The target is endoribonuclease YbeY from Piscirickettsia salmonis.

Target sequence: MNANTALALDIEFQNGLSLSANSSDTLSMGLPSEETMSRWIEYALRGRRQAAELCVRIVEKDEIHALNATYRHKDQPTNVLSFPAELPKELKSPLLGDIVICKAVVEQEAIEQDKLLEAHWAHMLVHGVLHLLGFDHIDDEDADVMEALEIDILSQLGYANPYQQKEVSPV

Starting nanobody, numbered sequentially rather than by an antibody scheme: QVQLAESGGGLVQPGGSLRLSCSASGGISSLRALGWYRQAPGKQRELVASITGLRSGTTNYADSVKGRFTISRDNVEKRVYLEMNNLKPEDTAVYYCNAKEFLFQYWGQGTQVTVSS

Predicted complex (target, then binder):
């Protein structure tokens, strides 16, 4: 991988689940591998950054519920939260911030929405990274831009459009 | 509780050197976002240097200290350092260690650096 085309990516993965299995058990815990999650994050950053540093923490419902209530004022669990770093912008630091993602909510949503679990994980991580980059979906115009990016990134990774809410092909 | 403690400040003549140290204790899980800030009398607190990234150790410096100051860290001992060389009266300030971990930003109590003839 040559330096002129390669993203310099430094990701800290933290396991915030109540029972930590040994290091060989990420798949038995139903988690994507760190290599797989790094690939998803790389694709979300490709063409947008030359270097990035972030933390991804995988948590239970209680932890993300407390964070959502404290920092988003929503007293409920959620799937993913992004917390951008607050370093001065003139430094042009590669530090993006932190992503907190709730395993149980991602799994429940995949079942409820009839999505492949791996694809839903990919969507949530891509979504979280775009938030760290400053994209937002609060109003309709910003949501259209962010969703189009998510669709494009996920398509490059080989995943279907996550915003297709109904089957369009009968049978 | 994460606690940060600075040491190494003091009085030094212009052109002199000091080495600031900051120790982190109380359950910090990583040292991937560390910095030194300073606040001179009558001025706002400003970033002096940062070191980021779990493995990369990316450093950034304020223009006013480039080439004179060096930030480093020891992830095993949970310490961050600021080597300050060729000190100038304009470097006089209280220097603060800072760590960012997830949602939290932690600050030390500060250590006075005075550069005076």
């Amino acid at each position: 991988m040559n330096a002129n085309t390669a993203l310099a990516l430094d990701i800290e993965f933290q396991n915030g689940l109540s029972l930590s299995a040994n290091s060989s058990d990420t798949l038995s815990m139903g988690l994507p591998s760190e290599e797989t999650m790094s690939r998803w994050i790389e694709y979300a950053l490709r063409g947008r950054r030359q270097a990035a540093e972030l933390c991804v923490r995988i948590v239970e419902k209680d932890e993300i519920h407390a964070l959502n209530a404290t920092y988003r004022h929503k007293d409920q669990p959620t799937n993913v939260l992004s917390f951008p770093a607050e370093l001065p912008k003139e430094l042009k630091s590669p530090l993006l911030g932190d992503i907190v993602i709730c395993k149980a909510v991602v799994e429940q949503e995949a079942i409820e929405q009839d999505k492949l679990l791996e694809a839903h994980w990919a969507h949530m991580l891509v979504h979280g990274v775009l938030h760290l980059l400053g994209f937002d979906h609060i109003d309709d115009e910003d949501a259209d831009v962010m969703e189009a990016l998510e669709i494009d990134i996920l398509s490059q990774l080989g995943y279907a459009n996550p915003y297709q809410q109904k089957e369009v092909s009968p049978v | 509780q994460v606690q940060l403690a600075e040491s190494g400040g003091g009085l030094v003549q212009p052109g002199g050197s000091l080495r600031l140290s900051c120790s982190a204790s109380g359950g910090i899980s990583s040292l991937r976002a560390l910095g030194w800030y300073r606040q001179a009398p009558g001025k706002q607190r400003e970033l002096v240097a940062s070191i980021t990234g779990l493995r990369s150790g990316t450093t950034n410096y304020a223009d006013s200290v480039k080439g004179r100051f060096t930030i480093s860290r020891d992830n095993v001992e949970k310490r961050v350092y600021l080597e300050m060389n060729n000190l100038k009266p304009e470097d006089t300030a209280v220097y603060y260690c800072n760590a960012k971990e997830f949602l939290f930003q932690y600050w030390g109590q500060g250590t006075q650096v005075t550069v005076s003839s």

All structures and binding outcomes here are computed predictions, not measurements.

Q: In the starting nanobody, Ala33 grazes target Leu95, Thr52 contacts target Glu53 and Leu95, and Phe102 lies against target Gln14, Cys55, Arg57 and Asp98. Does predicted binding get worse or better with A33L, T52S and F102Y?

A: Better, most likely, and this candidate becomes the parent sequence. The pose shifts, seating Tyr102 against target Leu67, Tyr71, Phe83, Asp98 and Val100. Leu33 reaches target Leu87, while Ser52 loses threonine's hydrogen bond to target Glu53. Added hydrophobic packing may explain the gain, though no single mutation can be credited.

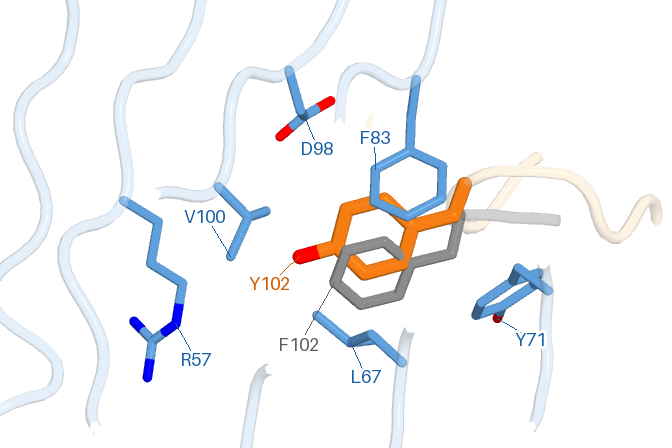
F102Y, with the old binder laid onto the new pose, the old side chain gray, the new one orange, and target residues including Leu67, Tyr71 and Phe83 blue. Only one of the repeated predictions is pictured each time, with dashes for its possible hydrogen bonds; only those that persist from model to model count as bonds in the text.

Q: Besides Tyr102's packing, binder Arg32 forms a salt bridge with target Asp98, Ser56 hydrogen-bonds to target Glu53, and Lys100 brushes target Glu86. Do R32H, S56K, K100E and Y102M make a weaker or stronger predicted partner?

A: Far weaker, it appears, with no reliable pose in the model. Losing the salt bridge and the aromatic ring could contribute, as could placing an acid near target Glu86.

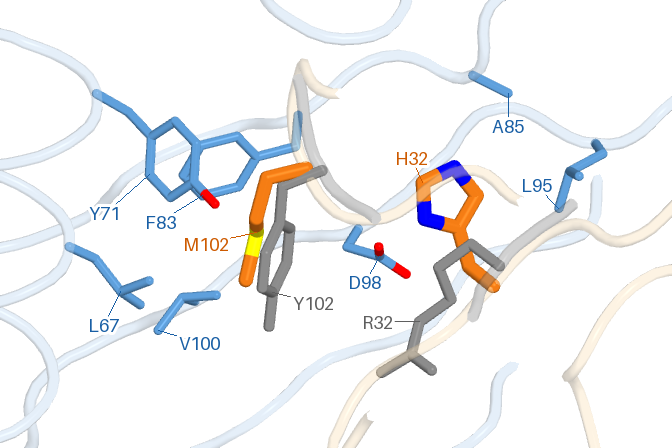
Y102M and R32H, with target residues including Tyr71, Phe83 and Asp98.

Q: Binder Leu33 touches target Leu87, binder Leu54 rests on the target's Glu12, Glu53, Leu54 and Cys55, and Arg55 makes a backbone hydrogen bond to target Glu12. Is the candidate with L33F, L54R and R55Q an upgrade?

A: No, a large predicted downgrade, and no convincing complex emerges. The two binder leucines may occupy spaces that suit larger side chains poorly.

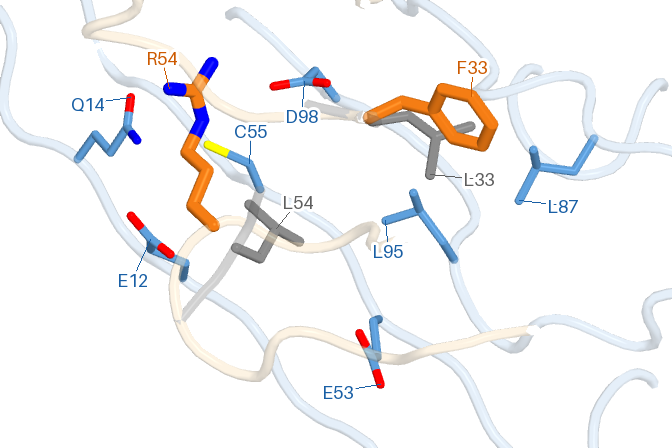
L54R and L33F laid onto the parent's pose, near target Glu12, Glu53 and Leu87.

Q: With L33R alone, replacing the leucine that meets target Leu87, does modelled binding get worse or better?

A: Much worse, most likely. The nanobody can no longer be placed with confidence. Arginine probably brings a charge into a hydrophobic spot where it is costly to bury.

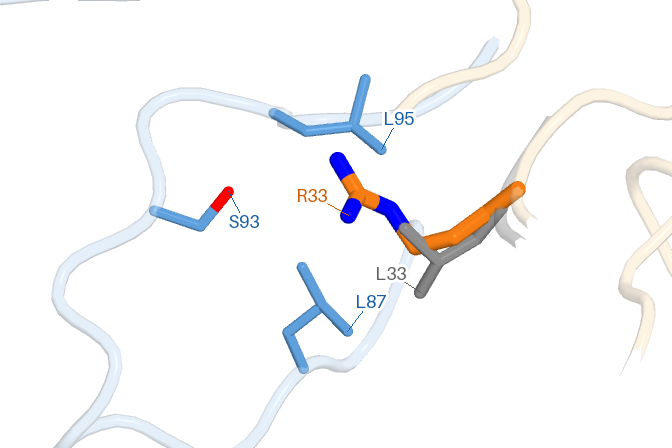
L33R laid onto the parent's pose, beside target Leu87, Ser93 and Leu95.

Q: Binder Ser52 skims target Glu53 and Leu95, Arg55 and Ser56 bond to target Glu12 and Glu53 respectively, and Leu103 leans on target Tyr71 and Phe83. Is the candidate with S52L, R55S, S56A and L103S a weaker or stronger partner?

A: Weaker, the prediction suggests. Leu52 reaches target Leu87 and Leu91, and Ser55 bonds to target Asp10, but Ala56 holds nothing steadily and Ser103 only grazes the aromatic patch. Binder Leu33 also loses target Leu87. The lost packing plausibly outweighs the gains.

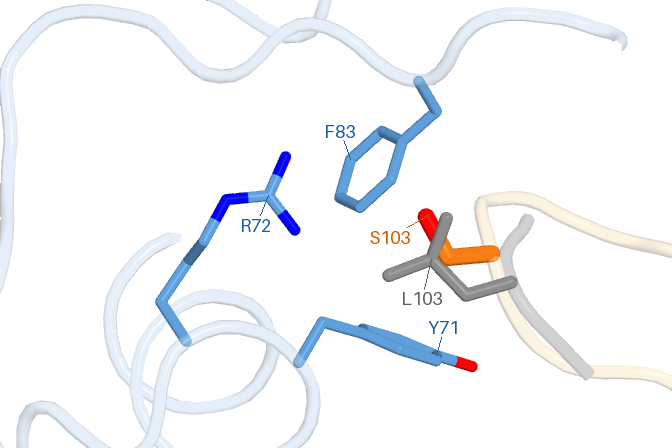
L103S beside target Tyr71, Arg72 and Phe83.

Q: Binder Arg32 engages target Gln14 and Asp98, Arg55 meets target Glu12, and Tyr102 and Phe104 both touch target Tyr71. Do R32N, R55K, Y102L and F104T amount to an upgrade?

A: No, a predicted downgrade. Asn32 has no stable partner, while Lys55 keeps arginine's contacts. Leu102 retains most of tyrosine's neighbours but misses target Val100, and Thr104 trades packing for a hydrogen bond to target Tyr71. Removing two rings from CDR3 may leave this patch less well covered.

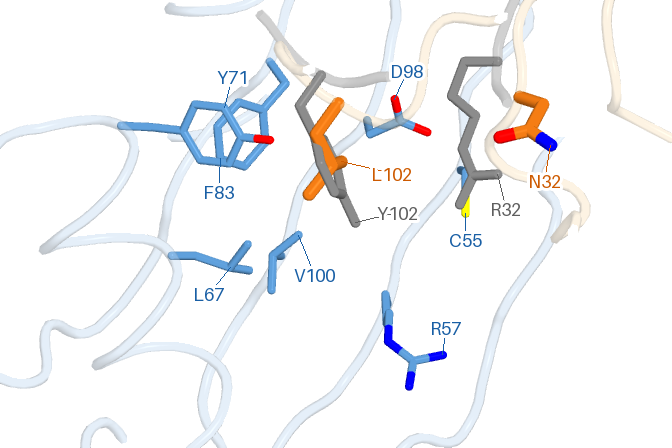
Y102L and R32N, with target residues including Tyr71, Asp98 and Val100.

Q: In the binder's CDR1, Ile28, Ser30 and Leu34 make no lasting target contact, whereas Arg32 holds target Gln14 and Asp98. Does predicted binding get worse or better with I28T, S30G, R32Q and L34M?

A: Better, most likely, and all four mutations enter the parent sequence. Thr28, Gln32 and Met34 have no steady partners, but Gly30 gains a backbone hydrogen bond to target Gln14. Binder Leu31 gains another to target Asp98, and binder Ser29 meets target Arg57. Glycine's flexibility may help the loop settle, although its effect is not isolated.

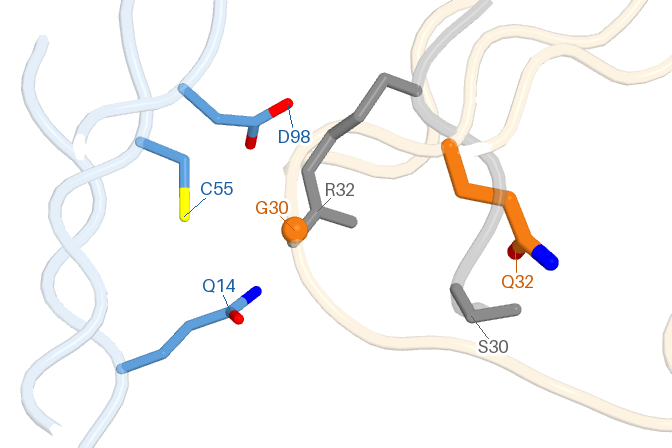
R32Q and S30G, with target Gln14, Cys55 and Asp98.

Q: Binder Leu31 sits on target Ala85 and Gly97, Ser56 and Thr58 hydrogen-bond to target Glu53, and Lys100 forms a salt bridge with target Glu86. Do L31A, S56Y, T58L and K100P make a weaker or stronger partner?

A: Far weaker by prediction, without a dependable pose. Likely costs include the two small hydroxyl side chains and the salt bridge, and proline may also distort CDR3.

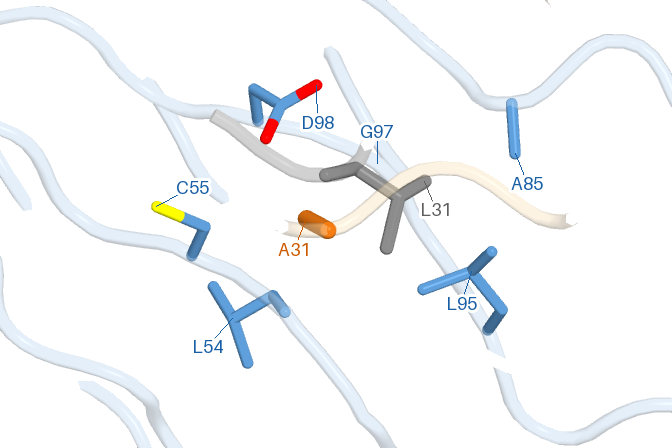
L31A among target residues including Ala85, Gly97 and Asp98.

Q: Binder Gln32 lacks a steady contact, binder Leu54 touches target Glu12, and Thr58 meets target Glu53, Pro94 and Leu95. Is combining Q32R, L54F and T58S an upgrade?

A: No, a steep downgrade in the model. Arg32 forms salt bridges with target Glu12 and Asp98, and Phe54 spreads across the target's strands, so the contacts alone do not explain the size of the drop. Ser58 keeps its hydrogen bond but loses its packing, and the backbone bonds from binder Gly30 and Leu31 disappear, which may matter more.

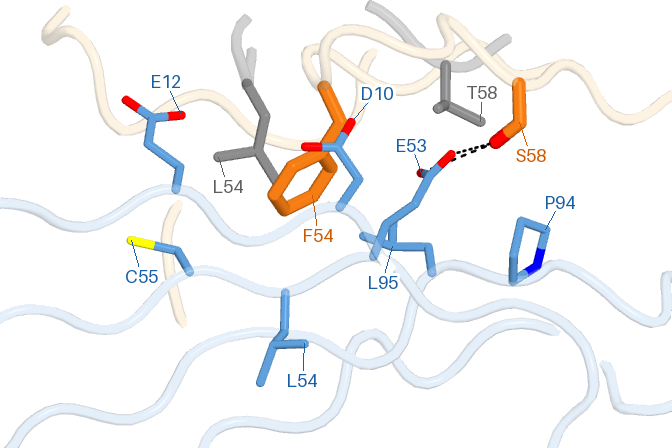
L54F and T58S, with target residues including Glu12, Glu53 and Pro94.

Q: Binder Gly30 makes a backbone hydrogen bond to target Gln14. Can you tell me whether predicted binding gets worse or better with G30R?

A: Better, most likely, so G30R joins the parent sequence. Arg30 forms a salt bridge with target Asp98, and binder Gln32 now hydrogen-bonds to that acid and to the backbone of target Phe83. This polar network seems to more than repay the contacts lost at binder positions 29 to 31.

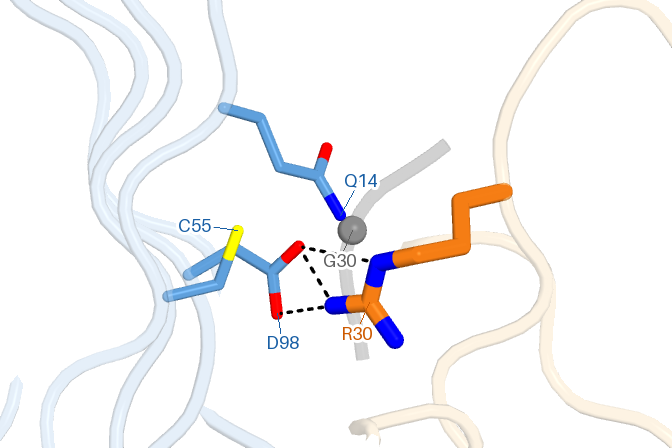
G30R, with the old binder laid onto the new pose, near target Gln14, Cys55 and Asp98.

Q: Binder Arg55 now holds target Glu12 through packing, a backbone hydrogen bond and a salt bridge. Is the R55Y candidate a weaker or stronger partner?

A: Much weaker, it appears from the model. The pose moves and Tyr55 finds no lasting contact. A neutral ring presumably cannot replace a flexible, positive side chain beside this acid.

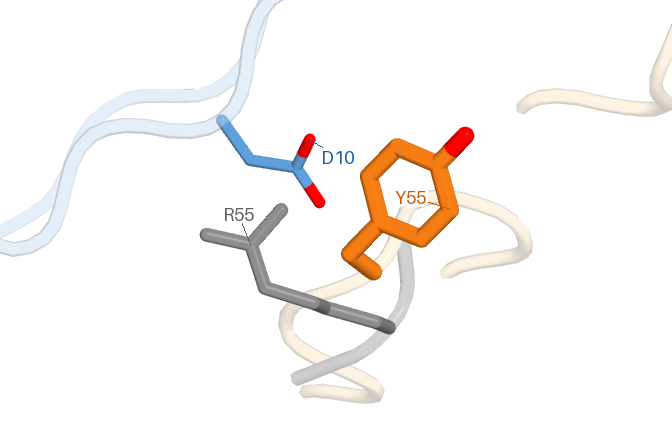
R55Y, with the old binder laid onto the new pose, near target Asp10.

Q: The binder's Leu54 nestles against the target's Glu12, Leu54 and Cys55. Is L54E an upgrade?

A: No, a large predicted downgrade. The pose shifts, Glu54 merely brushes target Asp10, and binder Arg30 loses its salt bridge to target Asp98, although binder Lys100 gains one. Glutamate probably sacrifices hydrophobic packing while being repelled by the nearby acids.

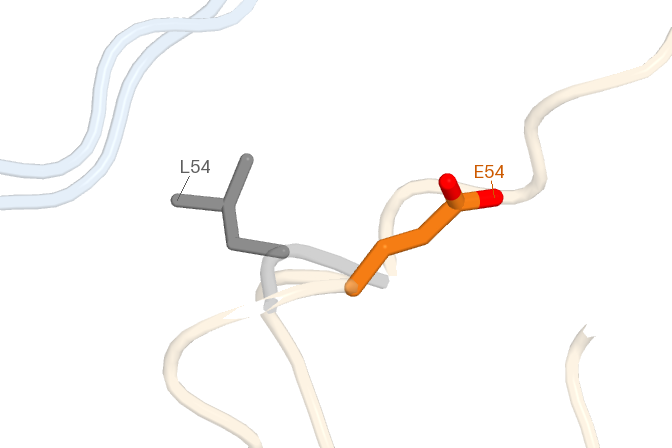
L54E, with the old binder laid onto the new pose.

Q: Binder Ser56 hydrogen-bonds to target Glu53. Does computed binding get worse or better with S56A?

A: Most likely neither, and the parent sequence keeps serine. Ala56 only skims target Asp10 and Glu53. The lost bond seems dispensable, perhaps because binder Thr58 also bonds to target Glu53.

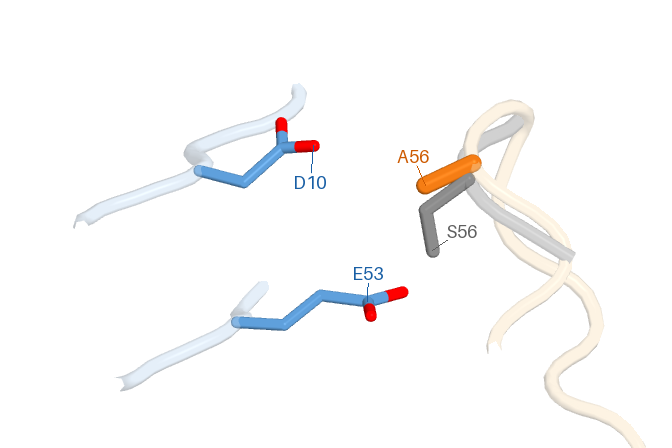
S56A beside target Asp10 and Glu53.

Q: Binder Arg30 pairs with target Asp98, Ser52 grazes target Leu95, binder Leu54 covers target Glu12 and Cys55, and Ser56 bonds to target Glu53. Do R30G, S52R, L54V and S56G make a weaker or stronger partner?

A: Far weaker, the model suggests, and no trustworthy pose results. R30G undoes an earlier gain, and arginine at binder position 52 may crowd the hydrophobic loop around target Leu95.

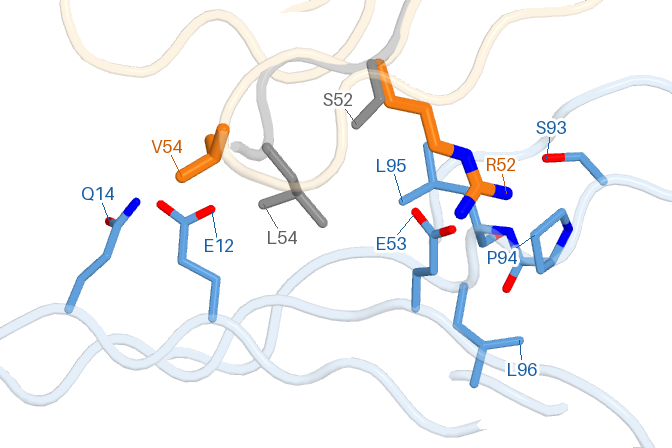
S52R and L54V laid onto the parent's pose, near target Glu12, Glu53 and Leu95.

Q: Binder Leu33 rests on target Leu87 and Leu95, Ser52 brushes the latter, Ser56 bonds to target Glu53, and Glu101 makes a backbone hydrogen bond to target Tyr71. Is the candidate with L33F, S52R, S56Y and E101D an upgrade?

A: No, a severe predicted downgrade, with no credible placement on the target. Three enlarged side chains may overfill the interface, though their individual effects cannot be separated.

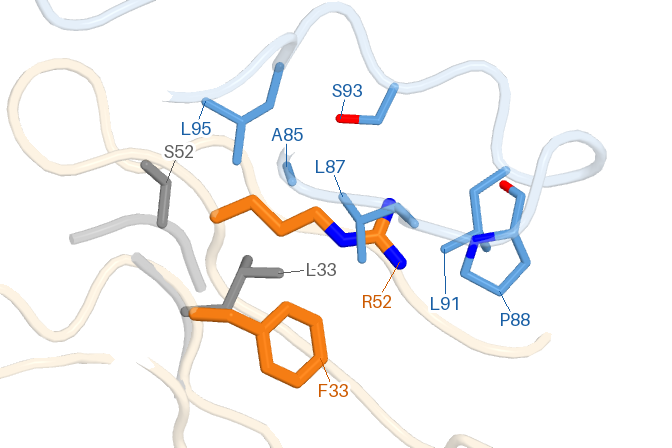
S52R and L33F laid onto the parent's pose, near target Leu87, Leu91 and Leu95.

The best design overall is the G30R candidate, predicted to bind far better than the start. Relative to the starting nanobody, it carries I28T, S30R, R32Q, A33L, L34M, T52S and F102Y.

Final sequence: QVQLAESGGGLVQPGGSLRLSCSASGGTSRLQLMGWYRQAPGKQRELVASISGLRSGTTNYADSVKGRFTISRDNVEKRVYLEMNNLKPEDTAVYYCNAKEYLFQYWGQGTQVTVSS

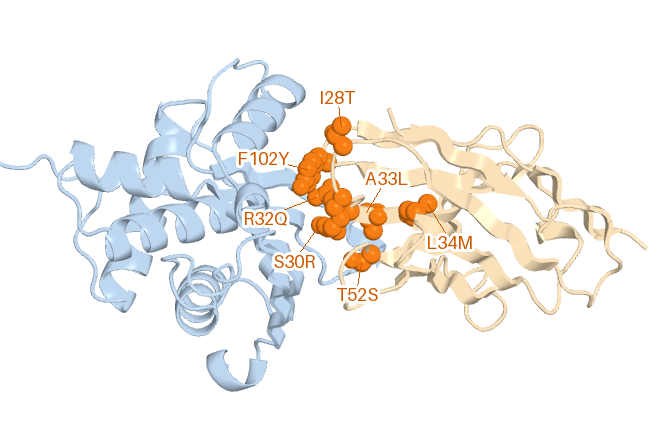
The final complex, with the target pale blue, the binder pale orange and side chains that differ from the start as orange spheres.

Q: What does this target want from a binder?

A: The predictions favor aromatic and hydrophobic side chains at binder positions 102 to 104, covering target Leu67, Tyr71 and Phe83. They also favor leucine at binder position 33, against target Leu87 and Leu95, and at binder position 54, against the target's strands. Positive side chains suit the target's acids: binder Arg30, Arg55 and Lys100 pair with target Asp98, Glu12 and Glu86 respectively. Binder Gln32 and Thr58 add hydrogen bonds, while position 56 accepts serine or alanine.

Single mutations in the binder argue against arginine at 33, glutamate at 54 and tyrosine at 55. Bulky residues at 33, 52 or 56 and small polar ones at 103 or 104 also look unfavorable, though that evidence comes only from combined mutations.